The site on this flavodoxin domain-containing protein from Chitinophaga poses a mixed chemical problem. Its strands and flanking helices present aromatic and aliphatic side chains among charged residues and exposed backbone groups, so a binder must cover nonpolar surface without leaving polar atoms unpaired. All structures here were generated by a model, and the effects on binding were predicted from them rather than measured.

Target sequence: MHGIILYKSKYGATRQYATWLSEALQLPATDAEQVTTAQLAAADFLVLGSSIYIGKLMMKQWLEQHMAVLANKPLFLFLVTATRGDDKQEKLNGYIQHNVPAALLRGIHPYFFPGRICYPKLSVIDKLKIRLGSAVARLCRKPLNISDFDLVQESNTTALVKDIQQFSNHLS

Starting nanobody (VHH): QLQLVESGGGLVQAGGSLRLSCTASGSTANMGWFRQGPGKEREFVAVITVSVGFTYYVDSVKGRFTISRDNAKNTLYLQMNSLKSEDTAVYYCAANRYFSPDFDYWGKGTRVTVSS

Here is the predicted structure of the unmutated complex.
Amino acid sequence: MHGIILYKSKYGATRQYATWLSEALQLPATDAEQVTTAQLAAADFLVLGSSIYIGKLMMKQWLEQHMAVLANKPLFLFLVTATRGDDKQEKLNGYIQHNVPAALLRGIHPYFFPGRICYPKLSVIDKLKIRLGSAVARLCRKPLNISDFDLVQESNTTALVKDIQQFSNHLS
Amino acid sequence: QLQLVESGGGLVQAGGSLRLSCTASGSTANMGWFRQGPGKEREFVAVITVSVGFTYYVDSVKGRFTISRDNAKNTLYLQMNSLKSEDTAVYYCAANRYFSPDFDYWGKGTRVTVSS
Repeated sequence: MHGIILYKSKYGATRQYATWLSEALQLPATDAEQVTTAQLAAADFLVLGSSIYIGKLMMKQWLEQHMAVLANKPLFLFLVTATRGDDKQEKLNGYIQHNVPAALLRGIHPYFFPGRICYPKLSVIDKLKIRLGSAVARLCRKPLNISDFDLVQESNTTALVKDIQQFSNHLS
Repeated sequence: QLQLVESGGGLVQAGGSLRLSCTASGSTANMGWFRQGPGKEREFVAVITVSVGFTYYVDSVKGRFTISRDNAKNTLYLQMNSLKSEDTAVYYCAANRYFSPDFDYWGKGTRVTVSS
């Protein structure tokens, strides 16, 4: 049973999750652009990891390029997102539906992992609001709770690890 | 062996609503609905994943049908609103149990007839 973990990352969180998955599952992990056609053809299943940047999956073009081989394999997709808010589930479903090729959508097994808030992607006004809030809190001797900015944790992978282990045991 | 039992089909006038149910005898990974109209091949309708509740619909039912799942009861639902005569079909519940790329388990189907 040969699986491979493939990822596309902009800021490292997706690669970190891929590393934790590789260690837990004892599977090779590599950047999706570096995988060979032979490696894809030989894999019995794929674990695909992509970050979301401005509503687009970093892996979208790669998925489109390899759609024919992917449609015939079990696919576990984890998406790394900073998406929060009241309509989070609806937004996340939309990202999958609009960015994953239609041929793959009914058979794909998606998971959502928290990412990091990327400060450089914020507008100038949003950056000023964050900096001002921090300065005001310091002057009032109240610490800002910044734990919500980095939610990347190994424990977020537990459900995916369990499901892949269950899948692998079934095939043994 | 996993068993899937559909219910809720019937005769309904165009514009009406029906709710289909499917009870699984054990745990499943993904569950979905397919349908087969008179003289047509079986076609995909909707799917819901077990892990994150991702849903996907064929374009012809999007906005009118809603798939949902009660994991505690191992029961899949399809709420069908604004029914059209073209929705007339036998509706099949489908599941995979082990994350395979295909649906391995199928119900016997429940008939939906939409009259104009």

Residues are numbered sequentially along each chain, not by an antibody scheme. In the starting design, binder Thr49, Ser51 and Val52 lay along target Pro110 to Phe112, while Phe54 and Tyr56 met the neighbouring helices. Binder Tyr98, Phe99 and Pro101 reached target His170, His109 and Pro74, respectively. Each mutant was built on the best design so far, the current lead.

## Mutant 1: position 99

Relative to the starting design, p.Phe99His may render the binder less potent at binding the target, according to the prediction. Histidine added hydrogen bonds to target Leu75 and His109 but gave up the phenyl ring's contacts with Asp163 and Phe167. Binder Asn30 also lost its bond to His109. The new bonds apparently did not repay these losses, and the edit was dropped.

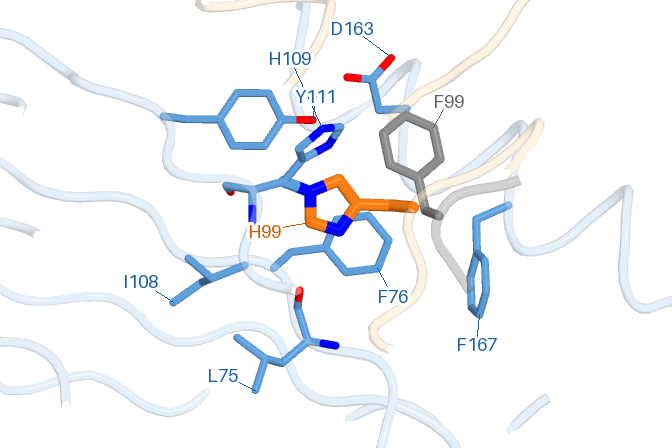
The p.Phe99His site, with the old side chain in gray, the new one in orange, and target residues including Leu75, Phe76 and His109 in blue. These views use one predicted model apiece and draw its polar contacts as dashes; the description keeps to bonds found in a majority of the models.

## Mutant 2: positions 52 and 101

The pair p.Val52Ile and p.Pro101Arg was predicted to be an improvement. Ile52 kept the backbone hydrogen bond to target Gln89 and contact with Pro110 and Phe112, though not Tyr111. The longer Arg101 extended to target Asn72 and bonded to the Ala71 backbone, while binder Thr55 gained a bond to target Asn93. Neither edit was tested alone, and both were carried forward.

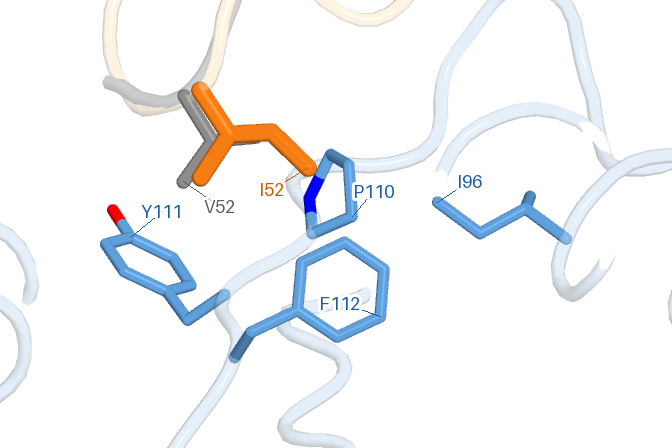
The p.Val52Ile site beside target Ile96, Pro110, Tyr111 and Phe112.

## Mutant 3: positions 54, 56 and 100

Relative to the current lead, p.Phe54Val, p.Tyr56Asp and p.Ser100Val greatly weakened the predicted association. No reliable binding arrangement emerged. The two binder rings had covered target residues including Ile96, Leu105 and Pro110, so lost nonpolar packing was a plausible cause.

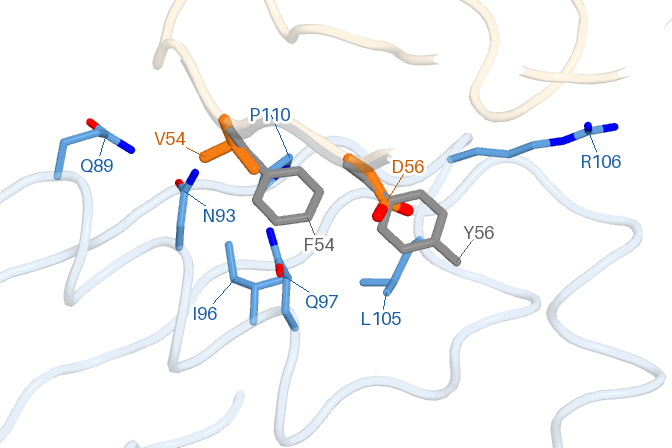
The edits p.Phe54Val and p.Tyr56Asp, overlaid on the earlier pose near target Ile96, Leu105 and Arg106.

## Mutant 4: position 100

As a variant of the current lead, p.Ser100Gly was a stronger binder in the model. Serine had only grazed target His109 and Phe167, whereas glycine formed a backbone hydrogen bond to His109. Binder Ile52 also regained contact with target Tyr111. Glycine's small size and flexibility probably let the loop settle against the strand, and the edit was kept.

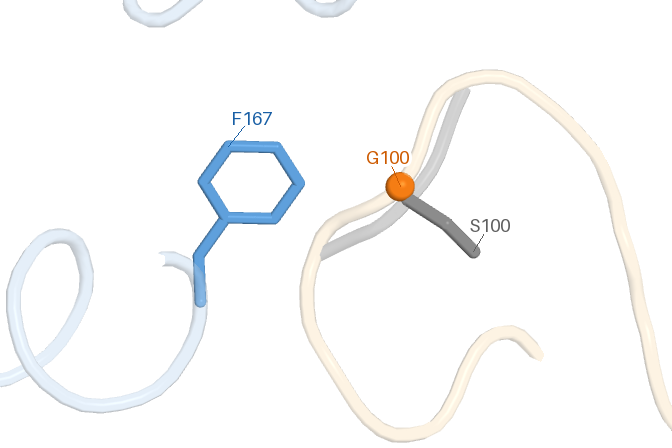
The p.Ser100Gly site near target Phe167.

## Mutant 5: positions 51 and 100

The variant with p.Ser51Thr and p.Gly100Tyr behaved as a severely compromised binder in the prediction. Thr51 preserved serine's interactions. Tyr100 reached target Phe167 and His170, hydrogen bonding to the latter, but lacked the backbone bond to His109. This was consistent with a preference for glycine, although a cost from Thr51 could not be excluded.

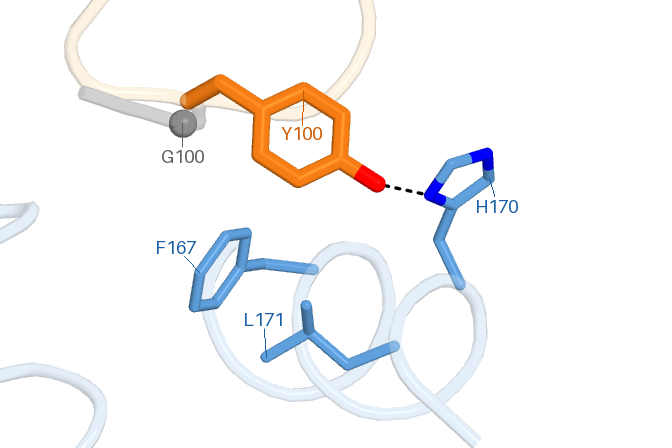
The p.Gly100Tyr site with target Phe167, His170 and Leu171.

## Mutant 6: positions 54 and 101

The model indicated that p.Phe54Tyr with p.Arg101Tyr may render the binder far less potent than the current lead. Tyr54 bonded to the target Leu105 backbone but left Asn93 and Gln97. Tyr101 only skimmed the stretch from target Ala71 to Pro74 that arginine had engaged. Binder Asn30 and Ser51 also lost bonds to the target backbone, suggesting a wider disturbance.

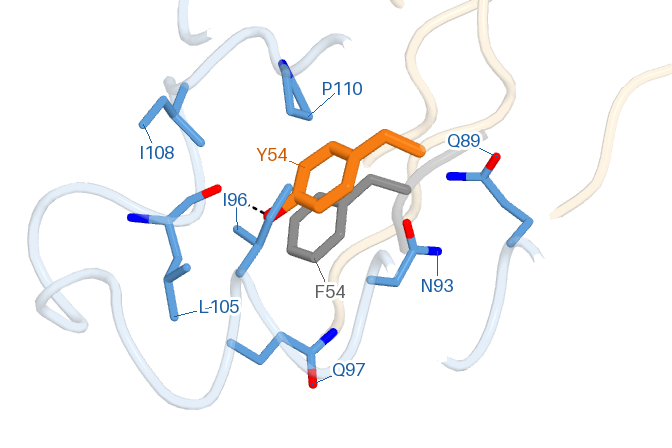
The p.Phe54Tyr site among target Asn93, Ile96, Leu105 and Pro110.

## Mutant 7: positions 52 and 54

Combining p.Ile52Arg and p.Phe54Asp was likely a major setback, and the model could not place the binder with confidence. Both original side chains had rested against target Pro110 and its hydrophobic neighbours. Burying charges there would be expected to cost hydration with little in return.

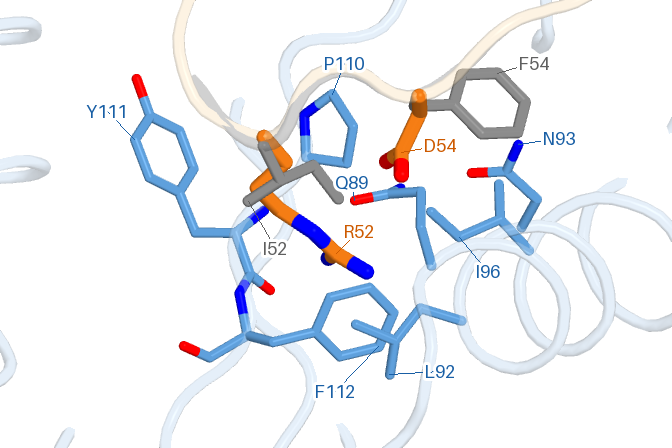
The edits p.Ile52Arg and p.Phe54Asp, superimposed on the earlier pose beside target Ile96, Pro110 and Phe112.

## Mutant 8: positions 30, 51 and 99

Relative to the current lead, p.Asn30Arg, p.Ser51Ala and p.Phe99His strengthened the computed association. Arg30 exchanged asparagine's bonds to target Ile108 and His109 for bonds to the Arg106 and Gly107 backbone. Ala51 stayed against target Tyr111 but gave up serine's bond to Pro110. His99 retained all of phenylalanine's contacts and added hydrogen bonds to target Tyr111 and Asp163.

Histidine had sat differently and fared worse in mutant 1, so its value appeared to depend on the surrounding sequence. The individual contributions were unresolved, and all three edits were carried forward.

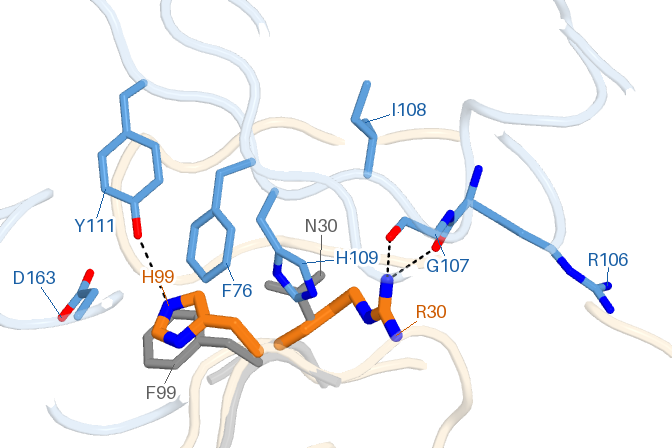
The p.Phe99His and p.Asn30Arg sites with target Arg106, Gly107, His109, Tyr111 and Asp163.

## Mutant 9: position 56

As a variant of the current lead, p.Tyr56Arg was predicted to be a much weaker binder. Arg56 still touched target Leu105, but both it and binder Phe44 lost contact with target Arg106. That arginine instead formed a salt bridge with binder Asp102, close to the like charge of binder Arg101. An aromatic face probably suited it better than another cation.

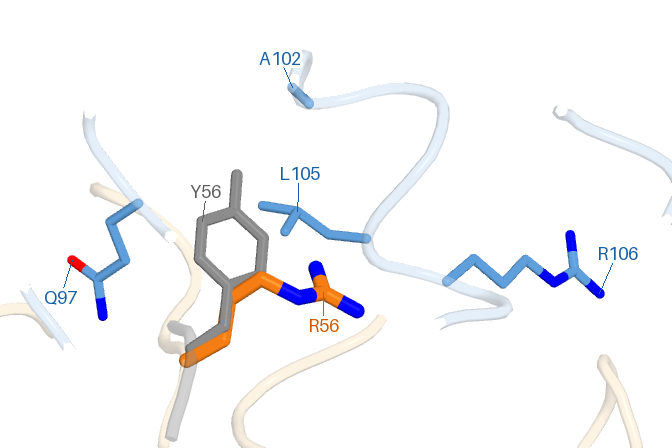
The p.Tyr56Arg site beside target Leu105 and Arg106.

## Mutant 10: position 100

Variant p.Gly100Ala behaved as a compromised binder in the model. The backbone bond to target His109 persisted, so the contacts did not explain the decline. Even a methyl group may have restricted the loop's conformation.

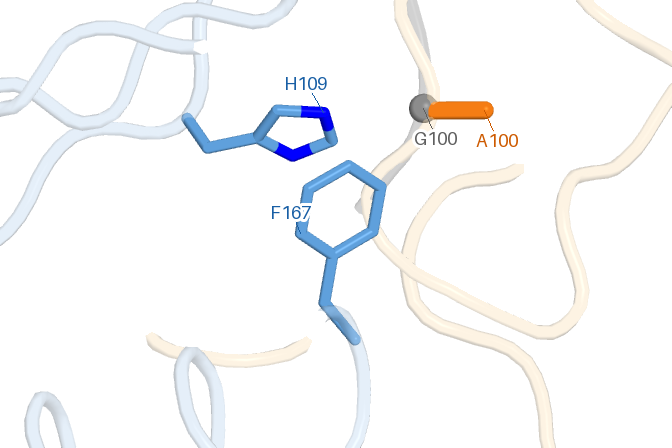
The p.Gly100Ala site near target His109 and Phe167.

## Mutant 11: positions 30, 54 and 98

Together, p.Arg30Lys, p.Phe54Leu and p.Tyr98Lys may render the binder far less potent than the current lead, by the model's estimate. No dependable complex was obtained. Lys30 kept the charge but lacked arginine's spread of hydrogen-bond donors. The other edits removed rings that had contacted target Ile96 and His170, respectively. Any of these changes could have contributed.

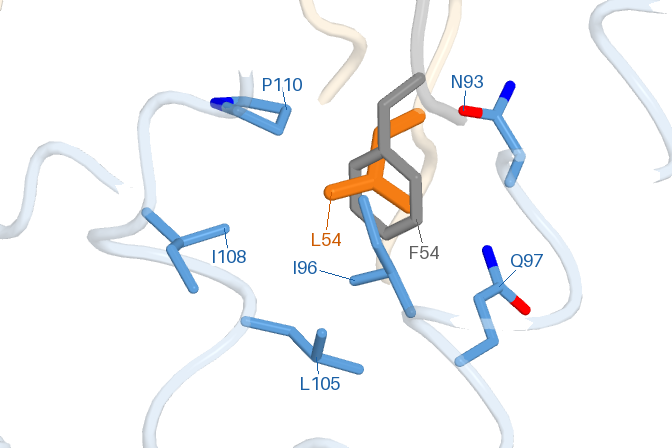
The p.Phe54Leu site with target Asn93, Ile96, Gln97 and Pro110.

## Mutant 12: positions 98 and 101

The pair p.Tyr98Val and p.Arg101Ser was predicted to be a large setback. Val98 still met target Gln166 and His170, but the short Ser101 no longer reached Asn72, Lys73 or Pro74. Binder Arg30 also released target Gly107, and binder Thr49 left Pro110. Losing the loop contact may have shifted the binder, though neither edit was isolated.

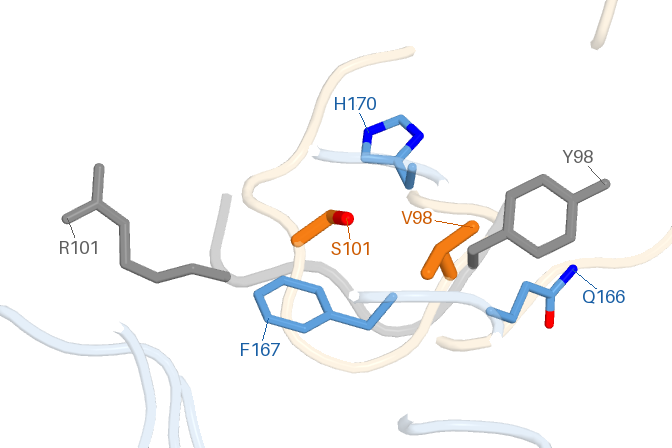
The edits p.Arg101Ser and p.Tyr98Val near target Gln166, Phe167 and His170, with the old binder overlaid on the new pose.

## Mutant 13: position 30

Relative to the current lead, p.Arg30Ile sharply weakened the modelled association. Isoleucine touched target His109, but its side chain could not donate hydrogen bonds to the Arg106 and Gly107 backbone. Binder residues 49, 51 and 52 also lost contacts along target Pro110 and Tyr111. This single edit suggested that a polar side chain here helped position the wider interface.

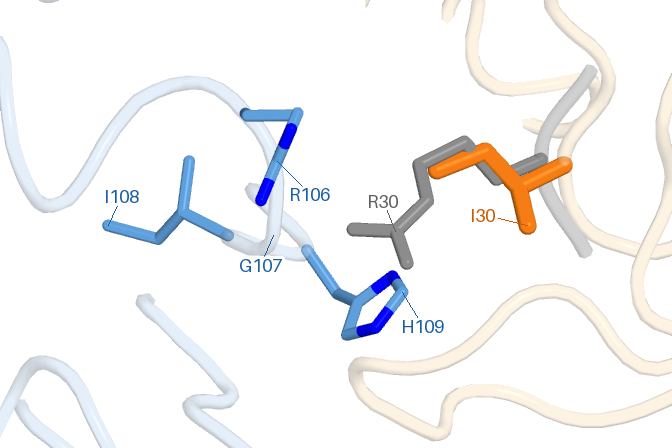
The p.Arg30Ile site beside target Arg106, Gly107, Ile108 and His109.

## Mutant 14: positions 54, 56 and 98

The mutant carrying p.Phe54Ala, p.Tyr56Trp and p.Tyr98Ala was a weaker predicted binder than the current lead. Ala54 made only glancing contact, and Ala98 made none consistently. Trp56 left target Arg106 and spread over Ile96, Ile108 and Pro110, bonding to the Leu105 backbone. The indole may have partly replaced binder Phe54, which would explain a smaller loss than in other mutants lacking that residue.

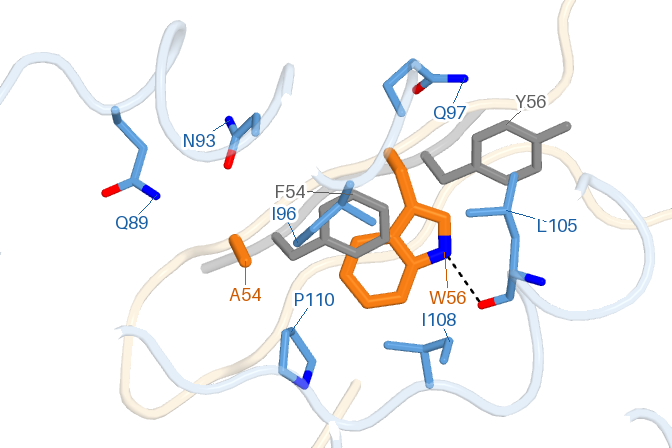
The p.Tyr56Trp and p.Phe54Ala sites with target Ile96, Leu105, Ile108 and Pro110.

## Mutant 15: positions 49 and 99

The variant with p.Thr49Tyr and p.His99Trp behaved as a badly compromised binder in the calculation. Tyr49 gained a bond to the target Ile108 backbone, but Trp99 lost histidine's bonds to His109, Tyr111 and Asp163. Binder Arg30 also parted from target Gly107. The added bulk may have prevented the fit those interactions required.

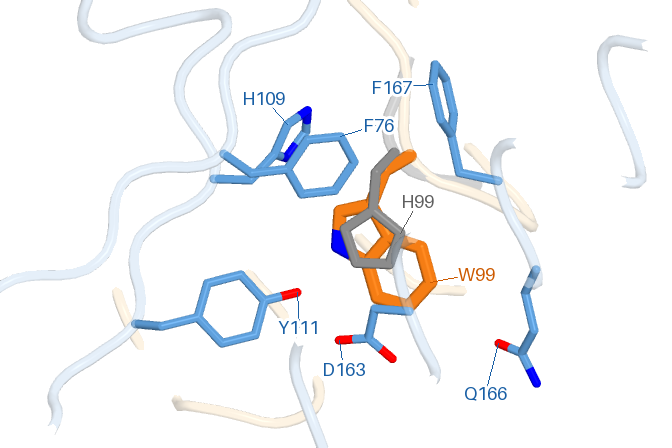
The p.His99Trp site among target Phe76, His109, Tyr111 and Asp163.

## Mutant 16: positions 52 and 103

The prediction suggested that p.Ile52Leu with p.Phe103Arg may render the binder much less potent than the current lead. Its placement on the target was uncertain. Leucine lacked the beta branching shared by valine and isoleucine, which had both fitted against target Pro110 and Phe112. Binder Phe103 had made no lasting target contact but may have supported its own loop.

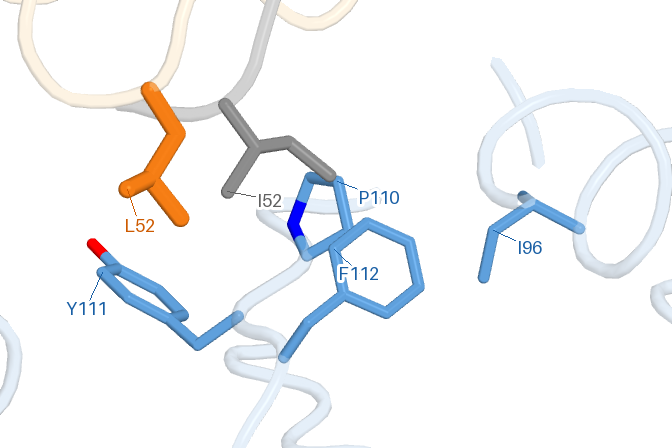
The p.Ile52Leu site near target Pro110, Tyr111 and Phe112.

## Mutant 17: positions 49, 100 and 103

The combination of p.Thr49Val, p.Gly100Ala and p.Phe103Trp was likely a severe setback. The model gave no trustworthy arrangement whose contacts could explain it. Ala100 alone had cost less, so removing the hydroxyl of binder Thr49 near target Pro110, enlarging binder residue 103, or both probably added to the loss.

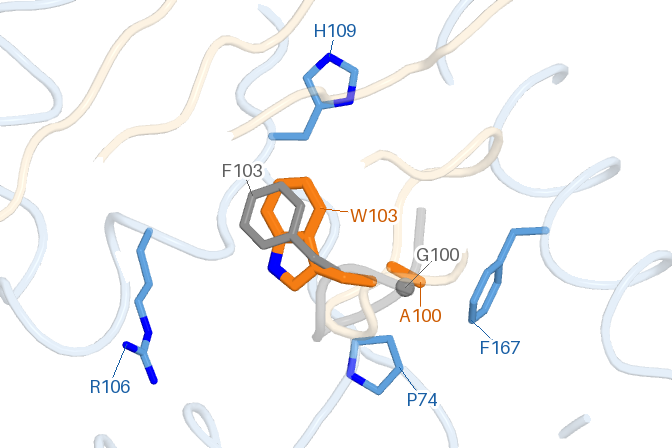
The p.Gly100Ala and p.Phe103Trp sites with target Pro74, Arg106, His109 and Phe167.

## Mutant 18: position 99

Relative to the current lead, p.His99Val greatly weakened the predicted association. Valine remained against target Phe76, His109 and Asp163 but lost Phe167 and all of histidine's hydrogen bonds. Binder Arg30 and Thr49 lost contacts too. A short aliphatic side chain appeared unable to span this site.

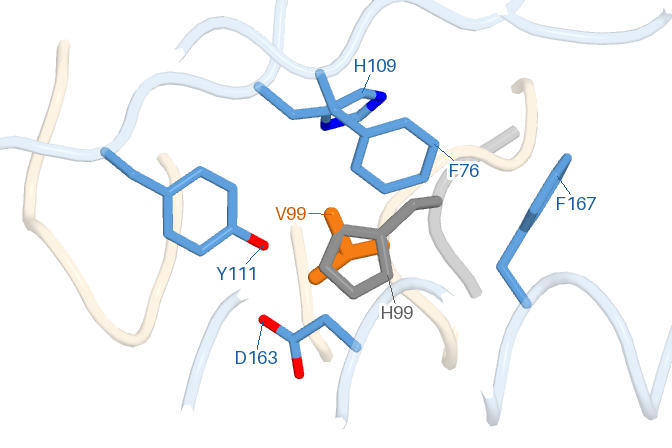
The p.His99Val site among target Phe76, His109, Asp163 and Phe167.

## Final design and interface preferences

Mutant 8 was the best design overall and was predicted to bind far better than the starting nanobody. It carried p.Asn30Arg, p.Ser51Ala, p.Val52Ile, p.Phe99His, p.Ser100Gly and p.Pro101Arg.

Final sequence: QLQLVESGGGLVQAGGSLRLSCTASGSTARMGWFRQGPGKEREFVAVITVAIGFTYYVDSVKGRFTISRDNAKNTLYLQMNSLKSEDTAVYYCAANRYHGRDFDYWGKGTRVTVSS

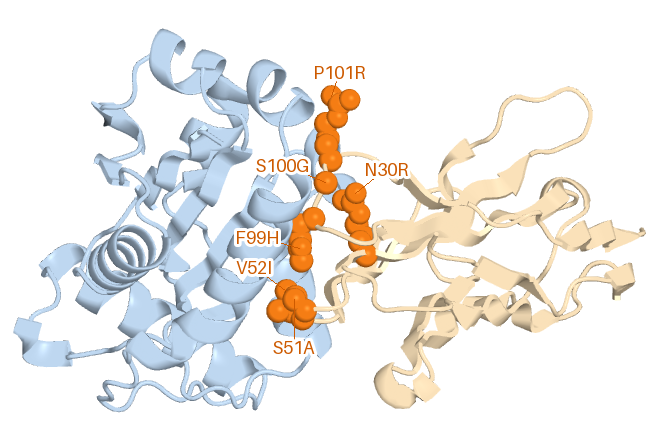
The final complex, with the target in pale blue, the binder in pale orange, and side chains that differ from the start as orange spheres.

The predictions favored hydrogen bonding around the target's His109 strand, flanked by aromatic and aliphatic packing. Single edits gave the clearest support for a donor such as arginine at binder position 30, tyrosine at 56 against target Arg106, and glycine at 100. Position 99 favored a single ring, with histidine retained only alongside other changes.

Combined edits pointed less directly to a beta-branched hydrophobic residue at binder position 52, phenylalanine at 54 over target Ile96 and Pro110, and arginine at 101 reaching target Asn72 to Pro74. The predictions argued against charges at binder positions 52, 54 and 56, any of the side chains tried at 100, and trading established hydrogen bonds for extra bulk.